# Side-chain requirements for a minibinder against a PPOX class oxidoreductase

The site on this PPOX class F420-dependent oxidoreductase, from the Terrabacteria group, posed a problem of mixed chemistry. Nonpolar helix and strand residues lay among acidic and basic ones, so a binder had to cover hydrophobic surface while accommodating nearby charges.

Target sequence: MSEADKSTGETPAARVDPPSSHVDLLERPIFAHLATVRPDGWPLSNPMWFLWEPGEGVIKLTHTTARHTYGNLQREPRVALSMADPEDPYRYLQVRGVVEAVERDPVGAFYQVLQLRYRGHASEVKDRDVRVVLTVRPVAFRAWPRETVPRG

The starting design was a 63-residue helical minibinder: MTFYELLVKLAGEDEEKAQKAFERALKRLNKLAKSSKRKGKPFTYKEIKRVFLEELAEVQKEQ

Computed backbone of the complex, before any changes:
């Protein structure tokens, strides 16, 4: 094989930063659409609450299907996220990322942080036993529309 | 590391203190969310972390 064939198992070591024009889409409590690959190769796309952790450079999400999610992401940890400005659907941010951790949330604490951000109040997490926290490390960001000034 | 795991670590691995601080912080944040001063504005993550850390400090003073 050519030296251009890169193993899909290699994870970029360097942190990537979001474009400043669209960093607000990571900071606001909007929906991210998470795309994953199932074991049968079909894509899956779900709207998700999320949290941007700028100090670590990661995006964290909550999920309720711990057993299947855990196995699927161990086989194919590459994911995509898309988050659109709810006031302008042509303005959005795409994220290519790798799930680097899937951790149980048995207290439901991370979900309650998201409840506070998205709903404005935290309440009992009745399904905490099946809750997990996904940690996504971005490897690329793409902003739409692209920043283009008049080119003539 | 999750934020709750950080609270447990900061509590000296005393999960009861961490859970107490977490529960107090949630009650305080729920009350703040209904304040007329916020007018339904979502909390930032920085605001949430600050309240949790403040409540942990208070719990630690009680012991």
């Amino acid at each position: 094989m050519s030296e251009a064939d890169k193993s899909t198992g290699e994870t970029p070591a360097a942190r990537v930063d979001p474009p400043s024009s669209h960093v607000d889409l990571l900071e606001r409590p909007i929906f991210a659409h998470l795309a994953t690959v199932r074991p049968d190769g079909w894509p899956l796309s779900n709207p998700m609450w999320f949290l941007w952790e700028p100090g670590e450079g990661v995006i964290k999400l909550t999920h309720t299907t711990a057993r299947h999610t855990y196995g699927n992401l161990q086989r194919e940890p590459r994911v995509a996220l898309s988050m659109a400005d709810p006031e302008d659907p042509y303005r959005y941010l795409q994220v290519r990322g790798v799930v680097e951790a899937v951790e149980r949330d048995p207290v439901g604490a991370f979900y309650q942080v998201l409840q506070l951000r998205y709903r404005g109040h935290a309440s009992e997490v009745k399904d905490r036993d099946v809750r997990v926290v996904l940690t996504v490390r971005p490897v690329a960001f793409r902003a739409w529309p692209r920043e283009t000034v008049p080119r003539g | 590391m999750t934020f709750y795991e950080l609270l447990v670590k900061l509590a000296g691995e005393d999960e009861e203190k961490a859970q107490k601080a977490f529960e107090r912080a949630l009650k305080r944040l729920n009350k703040l969310a209904k304040s007329s001063k916020r007018k339904g504005k979502p909390f930032t993550y920085k605001e949430i972390k600050r309240v949790f850390l403040e409540e942990l400090a208070e719990v630690q003073k009680e012991q």

All structures and binding effects described here were inferred by computation, and none was observed experimentally. Each variant was made from, and compared with, the best design so far, termed the reference. Mutations always refer to the binder.

## 1. p.Leu26Phe

Leu26, in the binder's second helix, rested against target Gln112. Replacing it with phenylalanine gave a predicted loss. The variant could not be placed reliably, so crowding by the rigid ring was only a possible explanation.

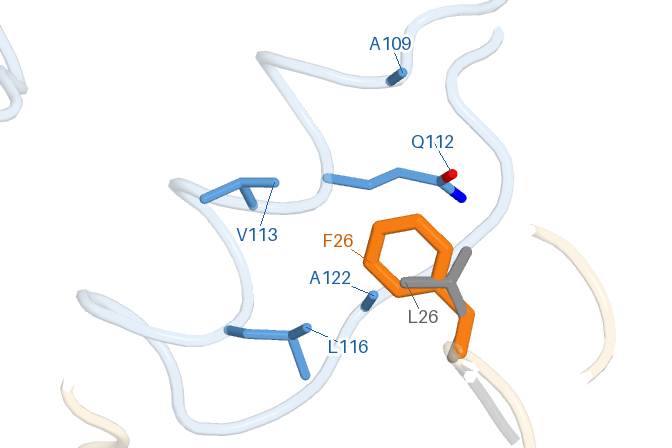
The p.Leu26Phe mutation near Gln112 and Leu116, with the old side chain gray, the new one orange and target residues blue. Each close-up shows one of several predicted models, with close polar atoms joined by dashes; the text follows the consensus of the predictions, so the two can differ.

## 2. p.Glu5Asp and p.Leu26Trp

Glu5, in the first helix, lay near the like charge of target Glu103. It was shortened, while Leu26, beside target Gln112, became tryptophan. Predicted binding was greatly reduced, and the pose was uncertain. Excess bulk at position 26 would fit the phenylalanine result, although the aspartate may have contributed.

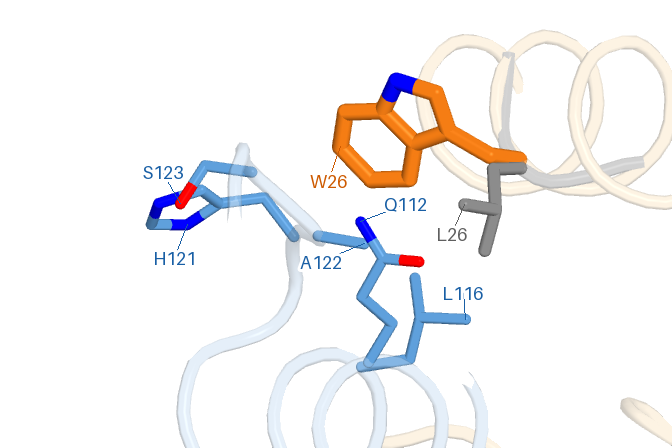
The p.Leu26Trp mutation near Gln112, Leu116 and Ala122, with the variant overlaid on the earlier pose.

## 3. p.Pro42Gly

Pro42, in the loop before the third helix, contacted target Pro29. The glycine variant was expected to be a stronger binder and became the reference. Gly42 only grazed target Leu116, Arg117 and Gly120, but neighbouring Phe43 gained a backbone-to-backbone hydrogen bond with target Leu116. Binder Tyr45 also gained a hydrogen bond to target Glu53, while Ile48 left target Arg117. Greater backbone freedom may have let the loop settle.

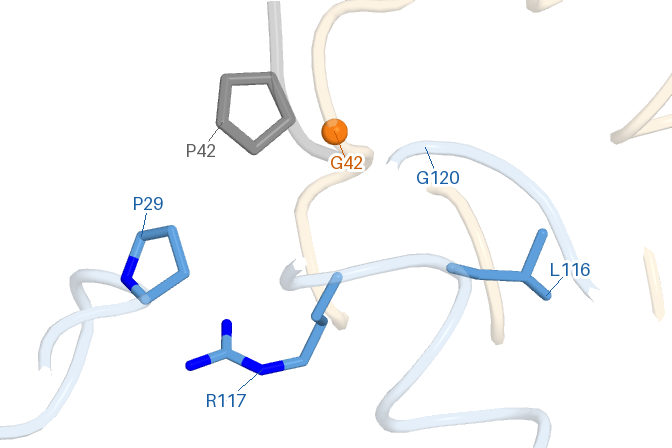
The p.Pro42Gly mutation with target Pro29, Leu116, Arg117 and Gly120.

## 4. p.Thr2Ser and p.Phe43Met

Both mutations lay in loops: Thr2 touched target Val133, and Phe43 both covered and hydrogen-bonded to target Leu116. A large predicted loss followed. No dependable pose emerged, and the loss of the threonine methyl could not be separated from that of the aromatic ring.

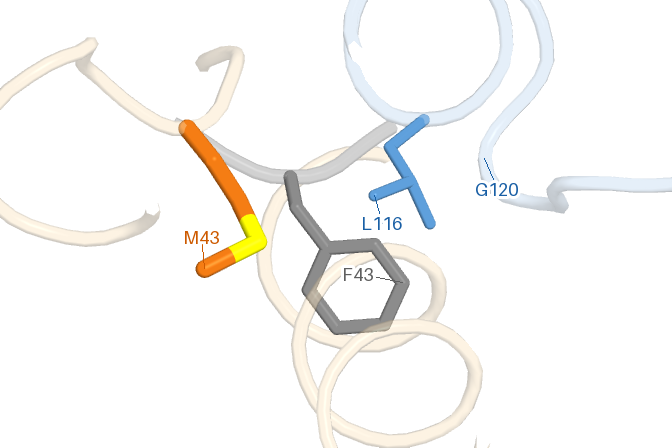
The p.Phe43Met mutation beside target Leu116 and Gly120.

## 5. p.Phe22Tyr and p.Ile48Leu

Phe22, in the second helix, met target Ala109, Gln112 and Val113, while Ile48, in the third, met target Val113 and Leu116. The double variant scored far below the reference in predicted binding. Its placement was unresolved, and either conservative change might have disturbed packing around Val113.

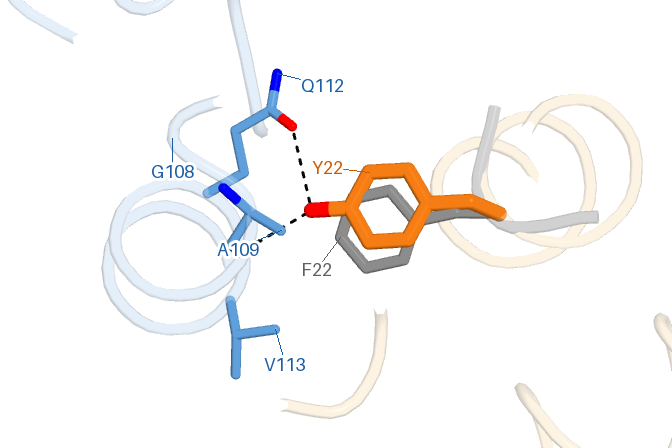
The p.Phe22Tyr mutation among target Ala109, Gln112 and Val113.

## 6. p.Tyr45Glu

Tyr45, in the third helix, lay against target Leu51, Glu53 and Val113 and hydrogen-bonded to Glu53. With glutamate here, predicted binding was reduced. Glu45 merely brushed target Trp52, although Phe43 gained contact with target Gly120. The mutation probably sacrificed nonpolar coverage while bringing negative charge toward an acidic residue.

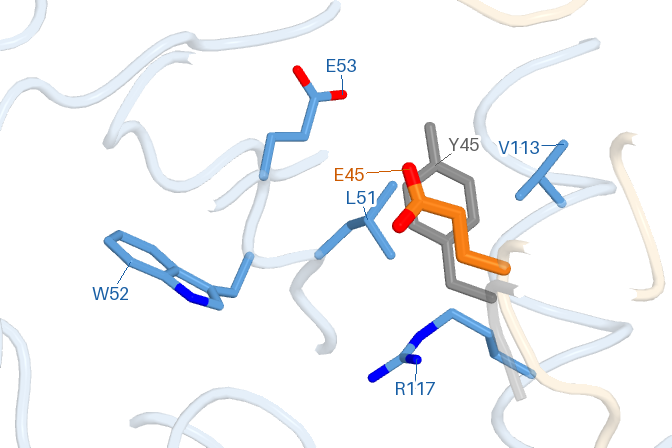
The p.Tyr45Glu mutation near target Leu51, Trp52 and Glu53.

## 7. p.Ile48Leu

Ile48, which contacted target Val113 and Leu116, was next changed to leucine alone. This variant was expected to be a weaker binder. Leu48 made only slight contact with target Leu51 and Val113. New contacts appeared at binder positions 2, 3 and 33, but the hydrogen bonds from Met1 to target Lys60 and from Tyr45 to target Glu53 disappeared. Because the two side chains are isomers, shape was the likely cause.

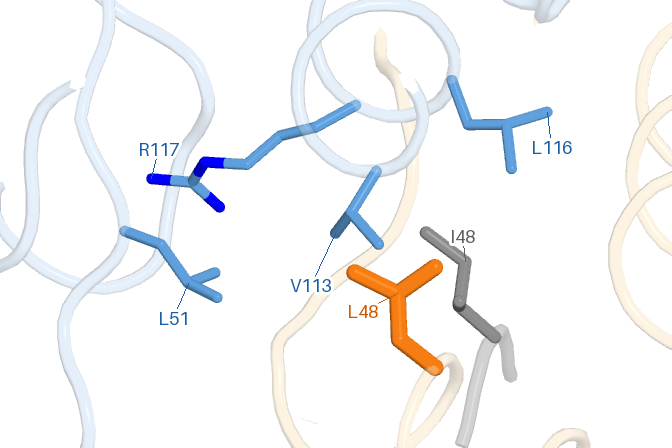
The p.Ile48Leu mutation near target Leu51, Val113 and Leu116.

## 8. p.Leu26Asn

Leu26, against target Gln112, was exchanged for a polar amide. The result was a predicted loss. Asn26 hydrogen-bonded to Gln112 and touched target Ala122, while binder Asn30 lost its packing against that alanine. The new bond may not have repaid the cost of stripping water from the amide.

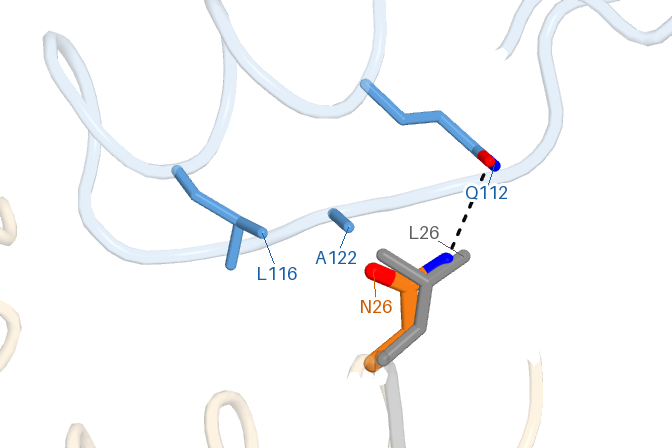
The p.Leu26Asn mutation with target Gln112, Leu116 and Ala122.

## 9. p.Ile48Met

Methionine replaced Ile48 over target Val113 and Leu116. Predicted binding was improved, and the variant became the reference. Met48 kept both contacts, its unbranched chain perhaps adapting better than isoleucine or leucine. Elsewhere, the Met1 backbone traded target Lys60 for Glu53 and Glu56, Thr2 moved from target Val133 to Lys60, and Tyr45 lost its hydrogen bond, so the benefit need not have been local.

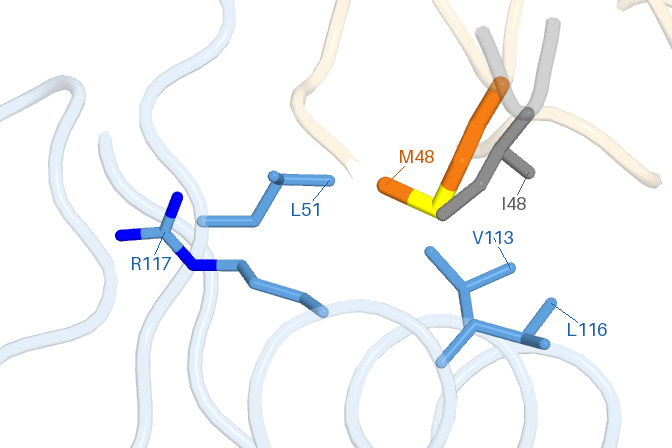
The p.Ile48Met mutation over target Val113 and Leu116.

## 10. p.Tyr45Phe

Tyr45, now against target Leu51, Glu53 and Pro54, was stripped of its hydroxyl. The variant was expected to be a much weaker binder. Phe45 kept the same neighbours, while the Met1 backbone returned from target Glu53 and Glu56 to Lys60. A wholly nonpolar ring may have suited Glu53 poorly, but the reference had no hydrogen bond at position 45 to lose, and the contacts did not explain so large an effect.

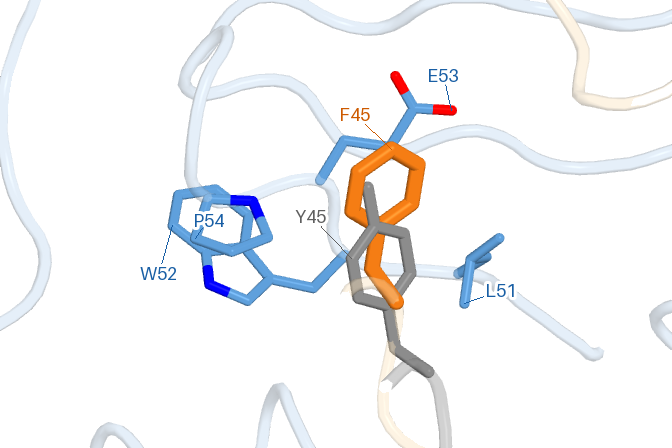
The p.Tyr45Phe mutation beside target Leu51, Glu53 and Pro54.

## 11. p.Phe22Tyr

Phe22, lying on target Ala109 and Val113, received a hydroxyl with no accompanying mutation. This produced a large predicted loss. Tyr22 retained Ala109 and hydrogen-bonded to target Gln112, but left Val113. The polar tip may have drawn the ring off its hydrophobic seat, which could also help explain variant 5.

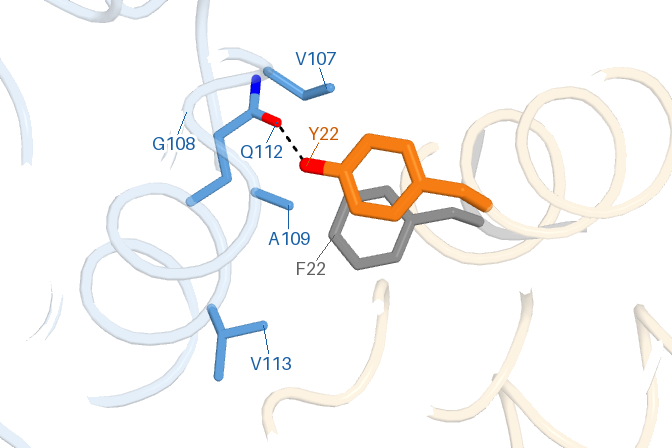
The p.Phe22Tyr mutation near target Ala109, Gln112 and Val113.

## 12. p.Met1Val

The N-terminal Met1 hydrogen-bonded through its backbone to target Glu53 and Glu56. The valine variant scored below the reference in predicted binding. Only the Glu56 bond survived, and Thr2 lost contact with target Lys60. Branching close to the backbone may have hindered the positioning of the terminus.

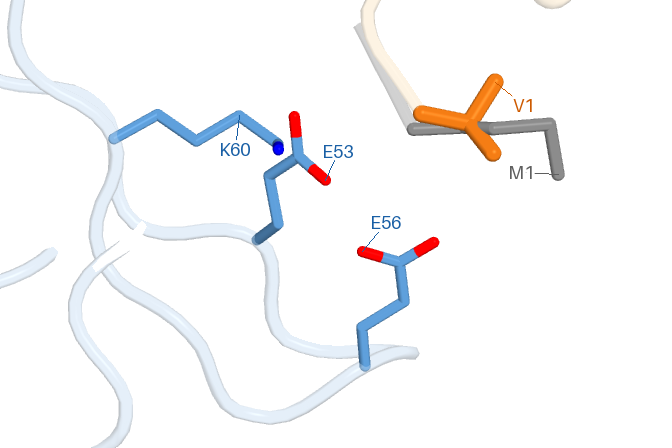
The p.Met1Val mutation near target Glu53, Glu56 and Lys60.

## 13. p.Leu26Val

Leu26, by then touching target Gln112 and Leu116, was shortened to valine. A predicted gain made this the new reference. Val26 only skimmed target Gln112, Leu116 and Ala122, and Met48 lost contact with Leu116, so added contacts could not account for the gain. Together with the aromatic and asparagine variants, it suggested that a small, nonpolar residue fitted best.

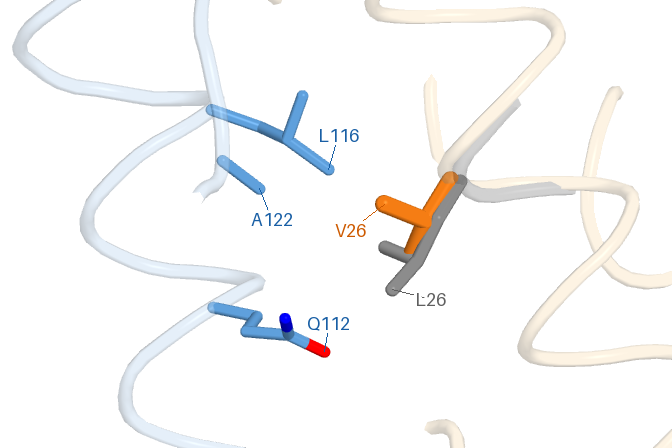
The p.Leu26Val mutation facing target Gln112, Leu116 and Ala122.

## 14. p.Ala33Gly and p.Tyr45Arg

Ala33, in the second helix, touched target Gly120, and Tyr45 lay along target Leu51, Glu53 and Pro54. The double variant was expected to be a stronger binder, and both mutations were carried forward. Arg45 formed a salt bridge with Glu53 while still covering Leu51 and Pro54. Gly33 scarcely reached Gly120, which Phe43 now contacted, and Met48 extended to target Leu116 and Arg117. Charge pairing or a closer approach of the helix could each have helped.

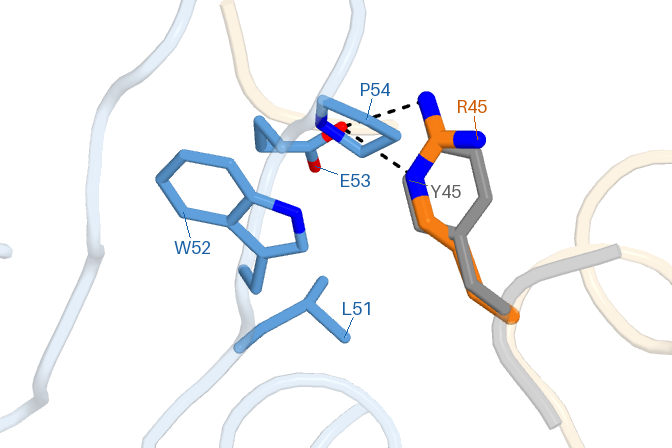
The p.Tyr45Arg mutation beside target Leu51, Glu53 and Pro54.

## 15. p.Phe3Tyr and p.Arg45Lys

Phe3, in the first helix, contacted target Val113, and Arg45 paired with target Glu53. With tyrosine and lysine in their places, predicted binding was essentially unchanged, and the reference was retained. Tyr3 stayed on Val113. Lys45 kept target Leu51, formed a salt bridge with target Glu27 instead, and hydrogen-bonded to the backbone of target Trp52. One set of polar partners apparently substituted for another.

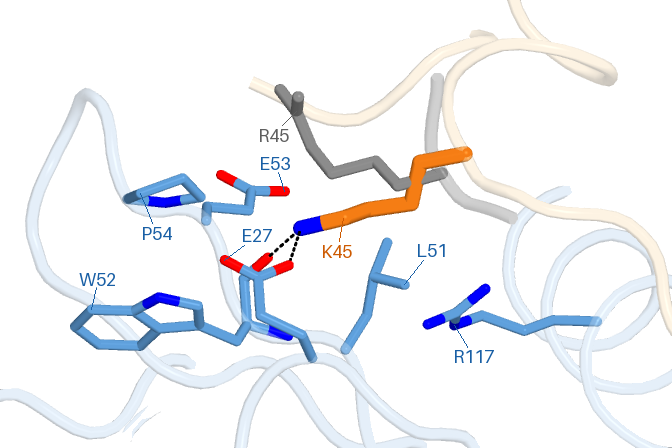
The p.Arg45Lys mutation with target Glu27, Leu51, Trp52 and Glu53.

## 16. p.Leu29Phe

Leu29, in the second helix, leaned on target Leu116. Phenylalanine brought no appreciable predicted change and was not kept. The ring met the same leucine and nothing new, suggesting room for extra bulk but little benefit from it.

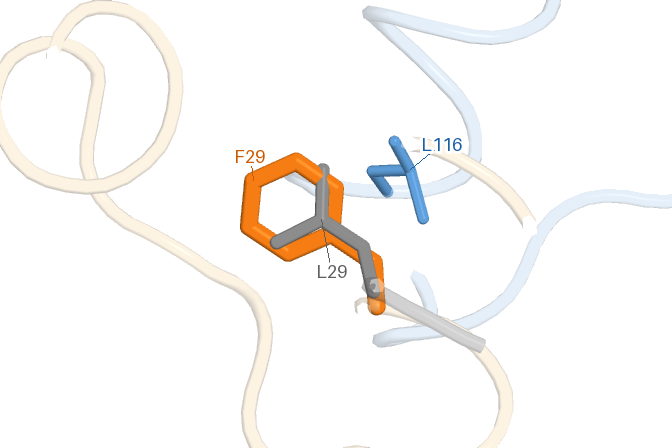
The p.Leu29Phe mutation against target Leu116.

## 17. p.Tyr4Ala

Tyr4, in the first helix, covered target Val107 and Ala109. Truncation to alanine sharply reduced predicted binding. In a shifted pose, Ala4 met target Phe110 and Glu5 approached the like charge of target Glu56. The Arg45 salt bridge was lost, as was the contact of binder Phe52 with target Val113. The ring had probably helped to orient the whole binder.

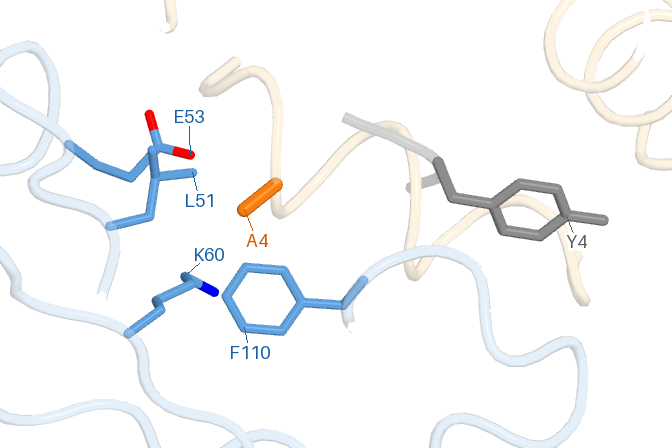
The p.Tyr4Ala mutation near target Phe110, Glu53 and Lys60, with the old binder overlaid on the new pose.

## 18. p.Asp14Asn and p.Arg45Tyr

Asp14, in a loop, had no persistent target contact, whereas Arg45 bridged to target Glu53. The double variant scored about level with the reference in predicted binding and was not adopted. Asn14 likewise found no steady partner, and Tyr45 again lay on target Leu51, Glu53 and Pro54. The salt bridge thus seemed dispensable, hinting that Gly33 had contributed in variant 14, although the asparagine prevented a clean comparison.

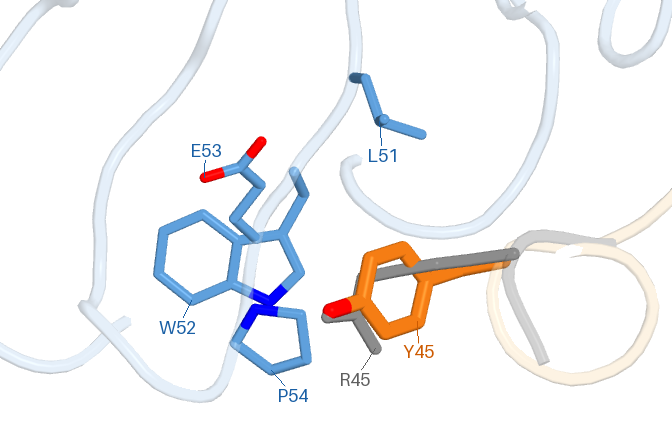
The p.Arg45Tyr mutation near target Leu51, Glu53 and Pro54.

## 19. p.Phe43Trp

Phe43 contacted target Leu116 and Gly120 and shared a backbone hydrogen bond with Leu116. Tryptophan left predicted binding about the same, so the reference stood. Trp43 reproduced these interactions, suggesting that the smaller ring already covered the available surface.

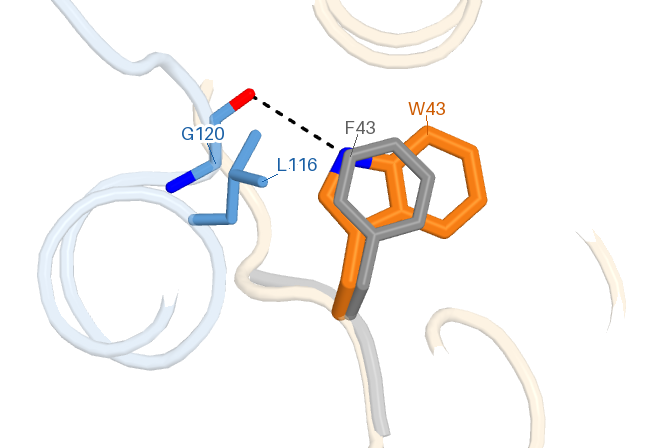
The p.Phe43Trp mutation over target Leu116 and Gly120.

## What the predictions favored

The best design was variant 14, which combined p.Leu26Val, p.Ala33Gly, p.Pro42Gly, p.Tyr45Arg and p.Ile48Met. Its interface was modelled with confidence, and it was expected to be a much stronger binder than the starting design.

Final sequence: MTFYELLVKLAGEDEEKAQKAFERAVKRLNKLGKSSKRKGKGFTRKEMKRVFLEELAEVQKEQ

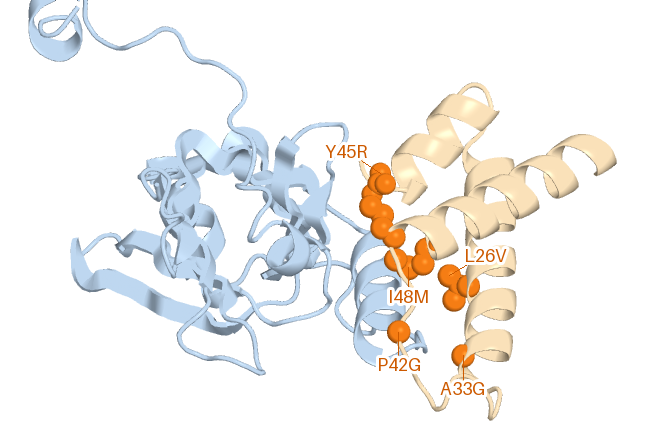
The final complex, with the target pale blue, the binder pale orange and the side chains that differ from the start as orange spheres.

The predictions favored nonpolar coverage of target Ala109, Val113 and Leu116. Binder Phe22 and the flexible Met48 supplied much of it, supported by Phe3, Leu29, Phe52 and an aromatic residue at position 43, while Tyr4 covered target Val107 and Ala109. Small side chains were preferred nearby: valine at 26, glycine at 42 and possibly glycine at 33. Facing target Leu51 and Glu53, position 45 was best served by a nonpolar body with a hydrogen-bond donor at its tip, as in arginine, tyrosine or lysine.

The changes to avoid, on the same computed evidence, were glutamate or phenylalanine at 45, an aromatic ring or asparagine at 26, leucine at 48, valine at 1, a hydroxyl on Phe22 and removal of the Tyr4 ring. New hydrogen bonds to target Gln112 did not make up for replacing nonpolar side chains with polar ones.